The target is a bacterial acyl carrier protein, with the sequence: MTTTLEGLRAILVKDYQLDPDAVTLDAPLEGLGIDSLGVAELMFTVEDQFRIRLSPDAVPLTTVGDVVRHIDELTAMQHGGDAQIGVVMMESSCVR

The starting binder is a nanobody: QVQLVESGGGSVQAGGSLRLSCAASGVTLSNLDNGWFRQAPGKQREFVAAILVEDGSTYYADSVKGRFTITRDNAKNTMYLQMDSLKPEDTAVYYCNAWLLLPGFVLKNYWGQGTQVTVSS

Modelled complex:
């Protein structure tokens, strides 16, 4: 099962060529060199990969952990009536 | 309530032109970064063009440079994508997007619903 953090790290490494060791939950996105256009691109990639629609509300994205939290919150909220989930598509595989 | 509404999509032969419009309400586009993104069948969304609020700079994907032009009409609160020399590879759903990264890395992000562009060879 791929965690949200692992999925996000893969995007950041592949598409932004970041060091995987720099992508920690407390890492500031600004400190990773992601600017305004990069954030917009990251958000649509996240929407497509995790099969979520991000809220237009002001969303704090200060750290990688903020992004992970928002993905998890939106996955839970938007797939409560629909079990189709992109990277977190294995909800039925949760260990008991 | 913020809305972005795309229009101007349609079918055109290769080599033709289209102009997409994105009309905004509930938000002022000149105070935001603005852009166009597209999604071809079976592919992830990709960046097409942007105009940034900070300095008004425009950016284009390599695949569209010299063929597409992003502009904005502040009086109409509408942004445009002029698409010239269209190719079958430009076939996609085109989305307008407006965003602002606030101090503290707080994102506001608005998407339109998309307009289909089809370029036949």
């Amino acid at each position: 099962m791929t965690t949200t953090l692992e999925g996000l790290r893969a995007i950041l490494v592949k598409d932004y060529q970041l060091d995987p060791d720099a992508v920690t939950l407390d890492a500031p996105l600004e400190g990773l060199g992601i600017d305004s256009l990069g954030v917009a691109e990251l958000m649509f990639t996240v929407e497509d990969q995790f099969r979520i629609r991000l809220s237009p509300d002001a969303v704090p994205l200060t750290t990688v952990g903020d992004v992970v939290r928002h993905i998890d919150e939106l996955t839970a909220m938007q797939h409560g009536g629909d079990a189709q989930i992109g990277v977190v598509m294995m909800e039925s595989s949760c260990v008991r | 309530q913020v809305q972005l509404v795309e229009s101007g999509g349609g079918s055109v032969q290769a080599g033709g032109s289209l102009r997409l419009s994105c009309a905004a309400s509930g938000v002022t586009l000149s105070n935001l970064d603005n852009g166009w993104f597209r999604q071809a069948p079976g592919k992830q969304r990709e960046f097409v063009a942007a105009i940034l609020v900070e300095d008004g700079s425009t950016y284009y994907a390599d695949s569209v440079k010299g063929r597409f032009t992003i502009t904005r009409d502040n009086a109409k609160n509408t942004m445009y994508l002029q698409m010239d020399s269209l190719k079958p590879e430009d076939t996609a759903v085109y989305y307008c997007n407006a965003w602002l990264l606030l101090p503290g890395f707080v994102l506001k992000n608005y998407w339109g619903q998309g307009t289909q562009v089809t370029v036949s060879s």

All structures and binding outcomes here are computed predictions, and none comes from an experiment.

What does F105H/L107G do to the binder? Both residues, numbered sequentially along the chain, sit in its CDR3 loop. F105 lies against target L29, E30, V39 and L61, and L107 against target V39, M43 and L61. Their backbones hydrogen-bond to target L61 and V59, respectively.

Computed binding goes down, and the starting design remains the current lead. The model cannot place the variant reliably. A polar histidine and a glycine with no side chain probably leave this greasy patch poorly covered.

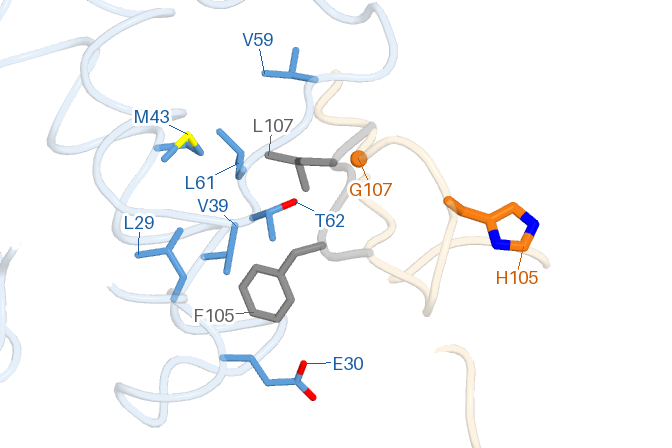
F105H/L107G overlaid on the earlier pose near target V39, M43 and L61, with old side chains gray, new ones orange and target residues blue. In every panel, a dashed line is a polar contact in that particular model; the text counts only contacts that most of the models share.

How does W99L/K108D fare? In CDR3, W99 hydrogen-bonds to target S36 and rests on L37 and A40, while K108 touches target A58.

The variant is a poorer predicted binder and is dropped. No dependable arrangement emerges. Leucine lacks tryptophan's broad ring and hydrogen-bond donor, and aspartate brings negative charge toward an acidic target, so either swap could be responsible.

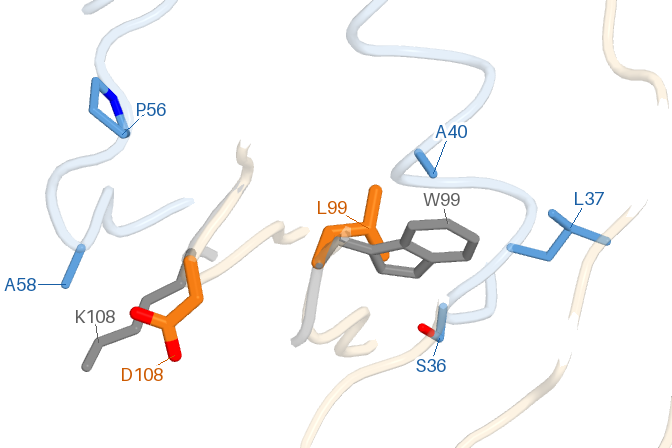
W99L/K108D overlaid on the earlier pose, beside target S36, L37, A40 and A58.

What follows from E54A/V106T/N109S? E54, in CDR2, has no lasting contact. In CDR3, V106 sits on target A58 and P60, and N109 grazes target S55 and P56.

Predicted binding is about the same, so the current lead stays. T106 touches target A58, V59 and P60, A54 remains free, and S109 only brushes target P56. Threonine has nearly the shape of valine, which may be why it is tolerated.

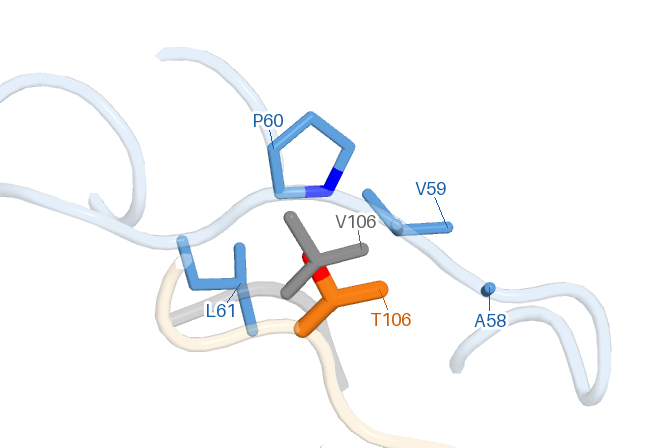
V106T beside target A58, V59 and P60.

What happens with F105K/L107V? This step replaces the binder's ring on target L29, E30, V39 and L61, and its leucine on target V39, M43 and L61.

By the model, the variant is less likely to bind, and it is set aside. Its position on the target is uncertain. Lysine puts a charge on a largely nonpolar surface and valine has less reach than leucine, both plausible costs.

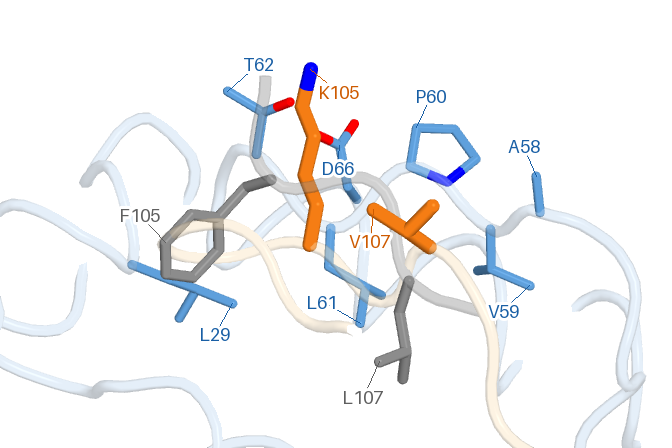
F105K/L107V overlaid on the earlier pose, near target L29, V59 and L61.

What is the effect of D33H/G104L? D33, in CDR1, hydrogen-bonds to target S36, and the backbone of G104, in CDR3, bonds to target T62.

The pair is expected to reduce affinity and is not kept. There is no trustworthy structure to read contacts from. Leucine may disfavor a loop shape that glycine allows, or histidine may fit badly beside target S36.

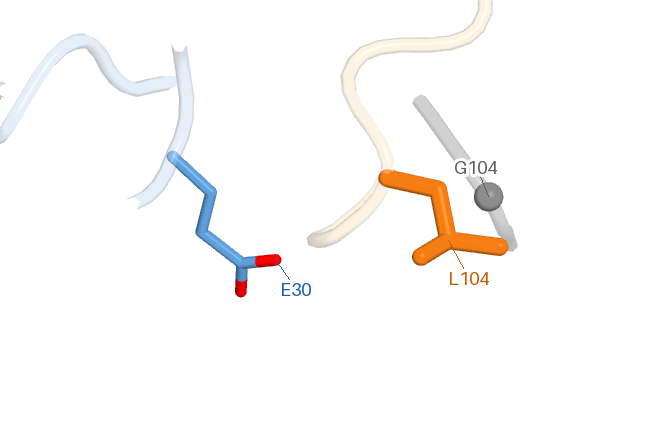
G104L overlaid on the earlier pose, near target E30.

Where does Y59R/N109V take the design? Y59, in CDR2, leans on target L37, while N109 only skims target S55 and P56.

Computed binding goes up, and this becomes the current lead. R59 still touches target L37 and adds a salt bridge to D35, while V109 settles against target F44. Elsewhere, binder Q44 meets target D48, and binder G104 loses its bond to target T62. Both the charge pairing and the nonpolar cover could help, and this step does not separate them.

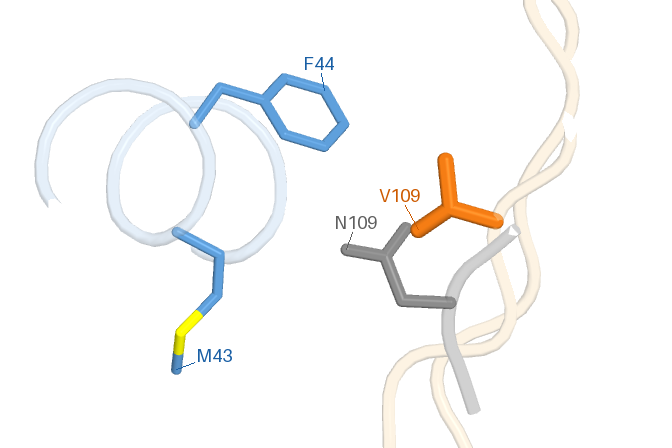
N109V beside target M43 and F44.

What does L107F do alone? In the current lead, L107 rests only on target M43.

Predicted affinity hardly moves, and the swap is not adopted. F107 reaches target V39, A40, M43 and L61 and makes the backbone bond to V59, while binder G104 regains its bond to target T62. The ring evidently fits, but the richer contacts do not explain the flat result.

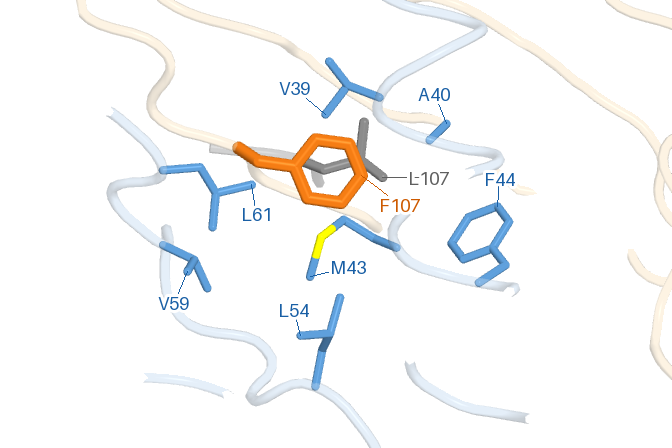
L107F among target V39, A40, M43, V59 and L61.

And what about the combination F105Y/L107F/Y110H? In the current lead, F105 touches target L29 and E30, L107 touches target M43, and Y110, also in CDR3, has no stable partner.

This design is predicted to bind more tightly, and all three swaps carry forward. Y105 covers target L29, E30 and V39 and hydrogen-bonds to the backbones of I34 and L61. F107 nestles among target V39, A40, M43, F44, L54, V59 and L61, while H110 stays unengaged. Binder N97 also meets target F44, and binder G104 again bonds to target T62. Since L107F alone is neutral, the new tyrosine hydroxyl is an attractive explanation, though H110 or a joint effect remains possible.

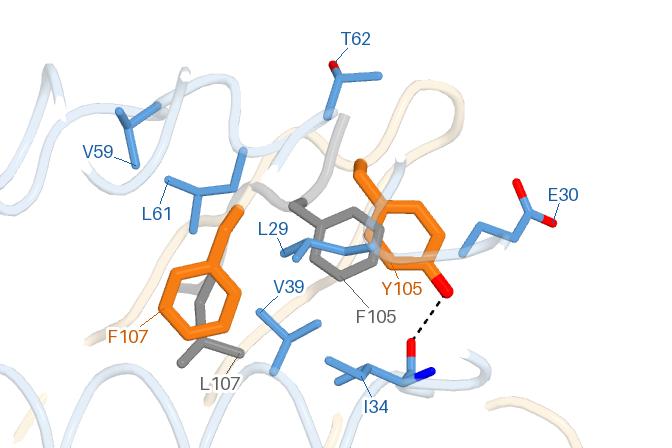
F105Y/L107F with target L29, E30, I34, V39 and L61.

How does the model respond to V106Y/F107V/V109W? V106 lies on target A58 and P60, F107 fills the patch around target M43, and V109 touches target F44 and L54.

It predicts weaker binding, so the current lead holds. Y106 and V107 make only glancing contact, W109 lies on target P56, and binder framework residue W111 loses target F44. Shrinking residue 107 while enlarging its neighbors probably unseats the loop.

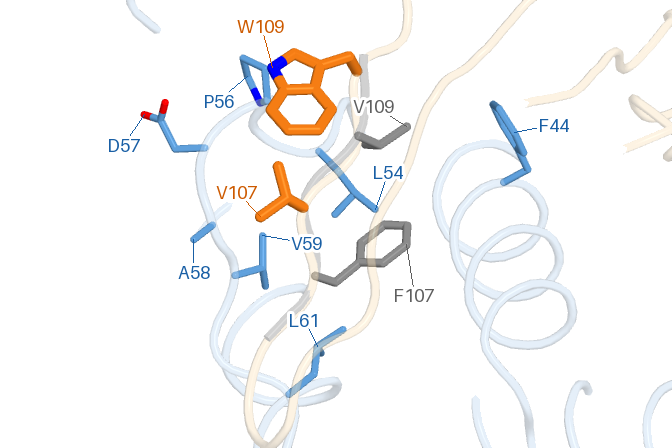
F107V/V109W near target F44, L54, P56 and A58.

What comes of R59Q/L101Q/F107Y? R59 at this point touches only target L37, L101 in CDR3 lies on target S36 and V39, and F107 occupies the nonpolar patch around target M43.

Computed binding falls sharply, and the swaps are discarded. The model finds no convincing way to seat the variant. Burying a hydroxyl at 107 or an amide at 101 could be costly without hydrogen-bond partners, and losing the charge at 59 may add to it.

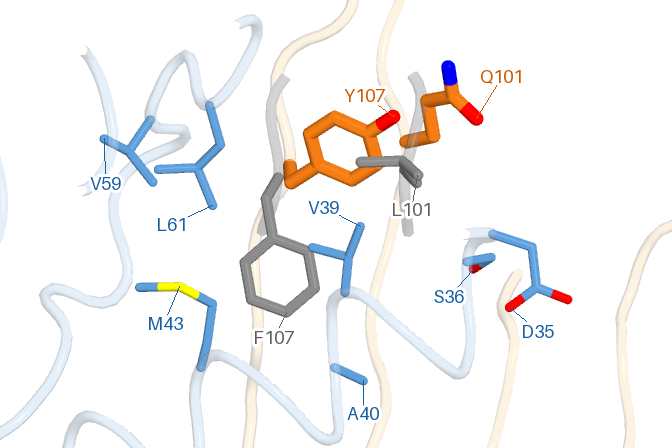
L101Q/F107Y overlaid on the earlier pose, near target S36, V39 and M43.

What does the single swap V109T bring? The binder's valine sits against target F44 and L54.

It is expected to enhance affinity and joins the current lead. T109 keeps target F44 but not L54, and binder F37 loses a contact with target E41. These changes do not account for the gain, although a small polar side chain might suit a partly exposed site.

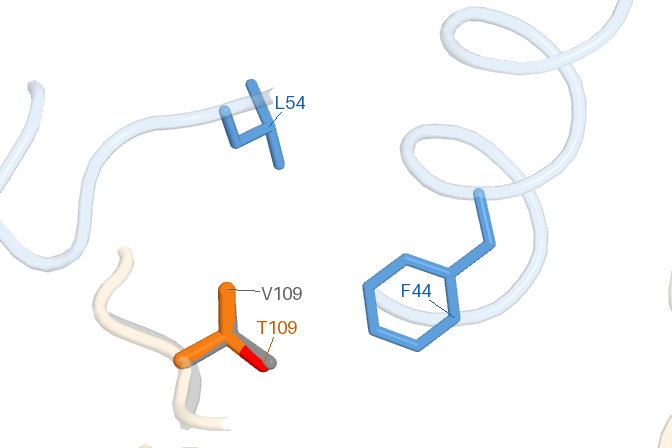
V109T beside target F44 and L54.

How does V53L/R59Y/V106T compare? V53, in CDR2, has no regular contact, R59 rests on target L37, and V106 on target A58.

The prediction is essentially level, and nothing is carried forward. L53 stays off the target, Y59 and T106 keep the same partners, and binder T109 picks up target L54. The replacements seem to do much the same jobs as the originals.

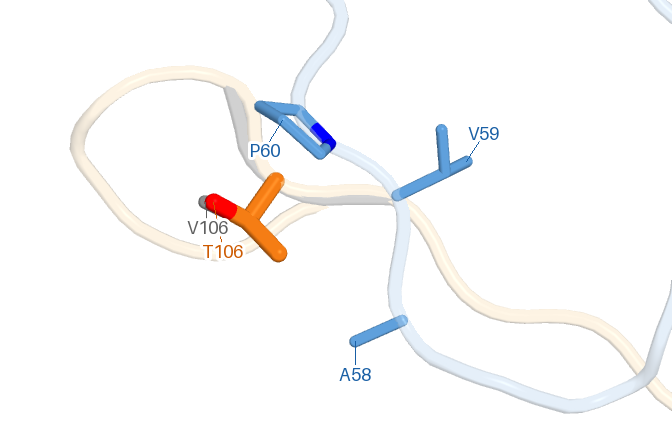
V106T with target A58, V59 and P60.

What results from L32Y/V106I? L32, in CDR1, makes no consistent contact, and V106 touches target A58.

The variant is a better predicted binder and takes over as the current lead. I106 spans target A58 and P60, while Y32 finds no steady partner. Isoleucine's extra carbon plausibly improves the fit against the proline, though an indirect effect of Y32 cannot be excluded.

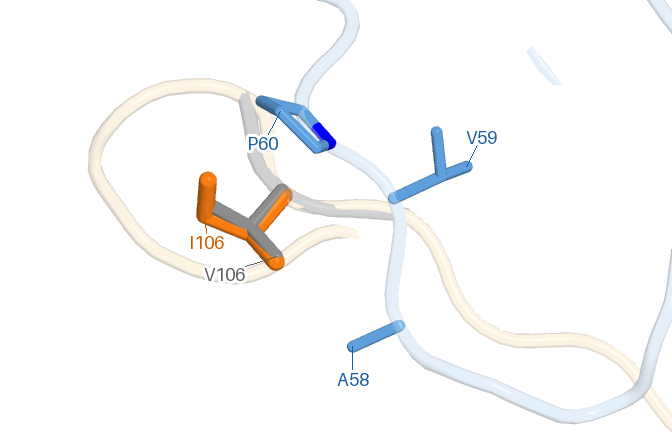
V106I beside target A58, V59 and P60.

What does R59Y do by itself? The binder's arginine lies along target L37.

Computed binding is about unchanged, so R59 stays. Tyrosine covers target L37 too, suggesting that positive charge is not essential here. In hindsight, this hints that N109V matters more than Y59R in their shared step, though the surrounding design differs.

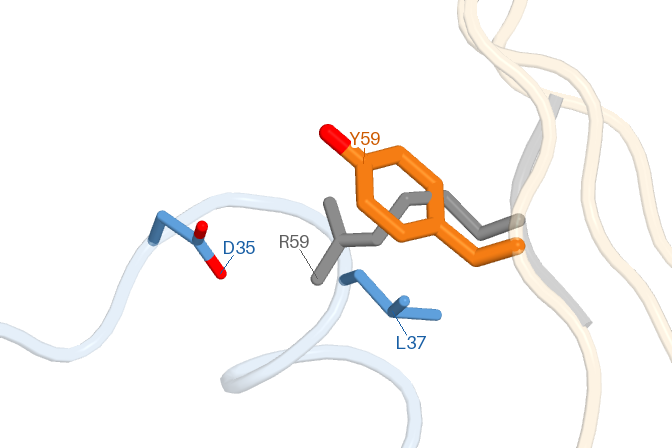
R59Y beside target D35 and L37.

What if the step is D33S/R59Y? D33 hydrogen-bonds to target S36, and R59 contacts target L37.

The model sees little difference, and the current lead is retained. S33 only brushes target S36, Y59 keeps target L37, and binder R45 loses a bond to the backbone of target F44. The hydrogen bond from D33 appears dispensable, perhaps because water can replace it.

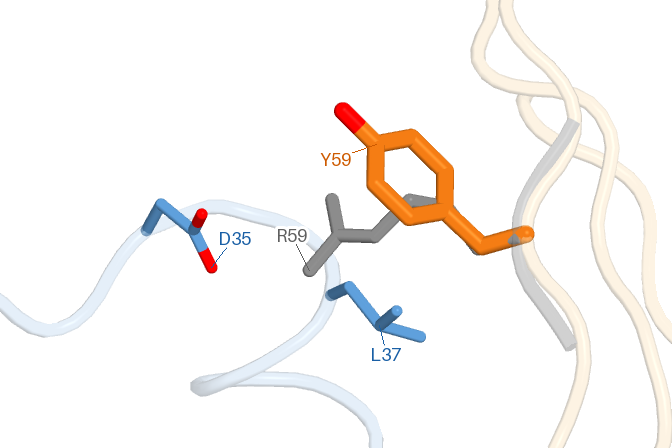
R59Y with target D35 and L37 nearby.

How does N97Y/Y105F turn out? N97, in CDR3, touches target F44. Y105 lies on target L29, E30 and V39 and bonds to the backbones of I34 and L61.

The variant is predicted to bind far more weakly and is rejected. F105 keeps everything except the bond to target I34. Y97 still touches target F44, but binder F107 and T109 lose that residue, and binder W99 loses a bond to target S36. New contacts from binder F37 to target E41 and binder R45 to target F44 do not compensate. The missing hydroxyl, crowding by the larger Y97, or both may be at fault.

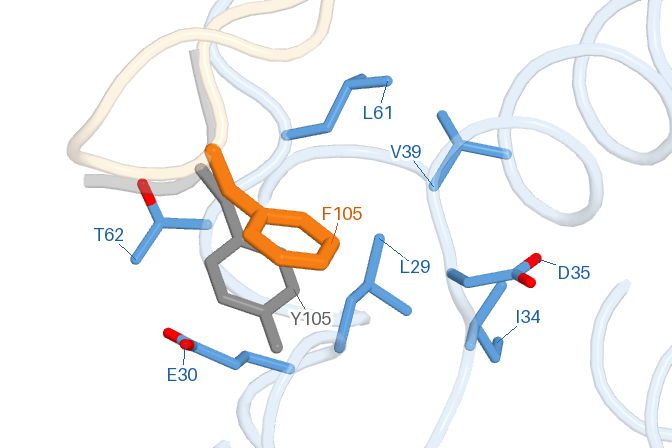
Y105F among target L29, E30, I34, V39 and L61.

The best design overall carries L32Y/Y59R/F105Y/V106I/L107F/N109T/Y110H. It is a far better predicted binder than the start, with a confidently modelled interface.

Its sequence is: QVQLVESGGGSVQAGGSLRLSCAASGVTLSNYDNGWFRQAPGKQREFVAAILVEDGSTRYADSVKGRFTITRDNAKNTMYLQMDSLKPEDTAVYYCNAWLLLPGYIFKTHWGQGTQVTVSS

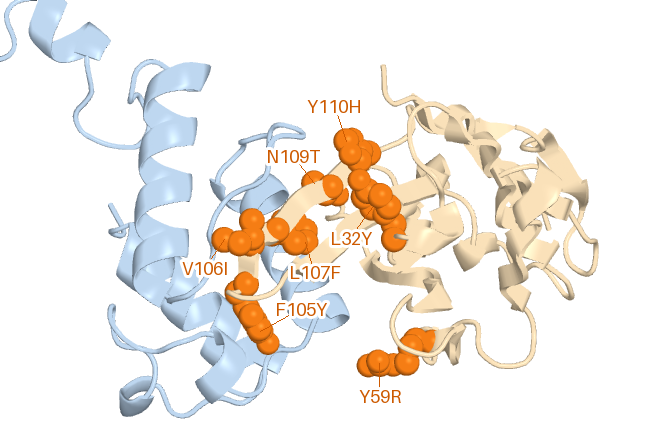
The whole final complex, with the target pale blue, the binder pale orange and side chains that differ from the start as orange spheres.

Against this target, the predictions favor a CDR3 that covers the nonpolar surface around target V39, M43 and L61 while making backbone hydrogen bonds to target V59, L61 and T62. The preferred binder combination is tyrosine at 105, reaching the backbone of target I34, isoleucine at 106, over target A58 and P60, and phenylalanine at 107. Near target F44, modest side chains are favored, with asparagine at binder position 97 and threonine ahead of valine at 109.

Binder W99 and L101 cover the helix from target S36 to A40. The binder's framework adds aromatic contacts through F37, F47 and W111, and salt bridges from R45 to target E47 and D48, though no step tests these framework residues. Binder position 59 accepts arginine or tyrosine against target L37, and position 33 tolerates serine.

The predictions disfavor designs that shrink binder residue 107 or give it a hydroxyl, put histidine or lysine at 105, replace W99 with leucine or L101 with glutamine, or add much bulk at 97, 104, 106 or 109. Each of these warnings comes from swaps made together, so the share of any one remains an inference.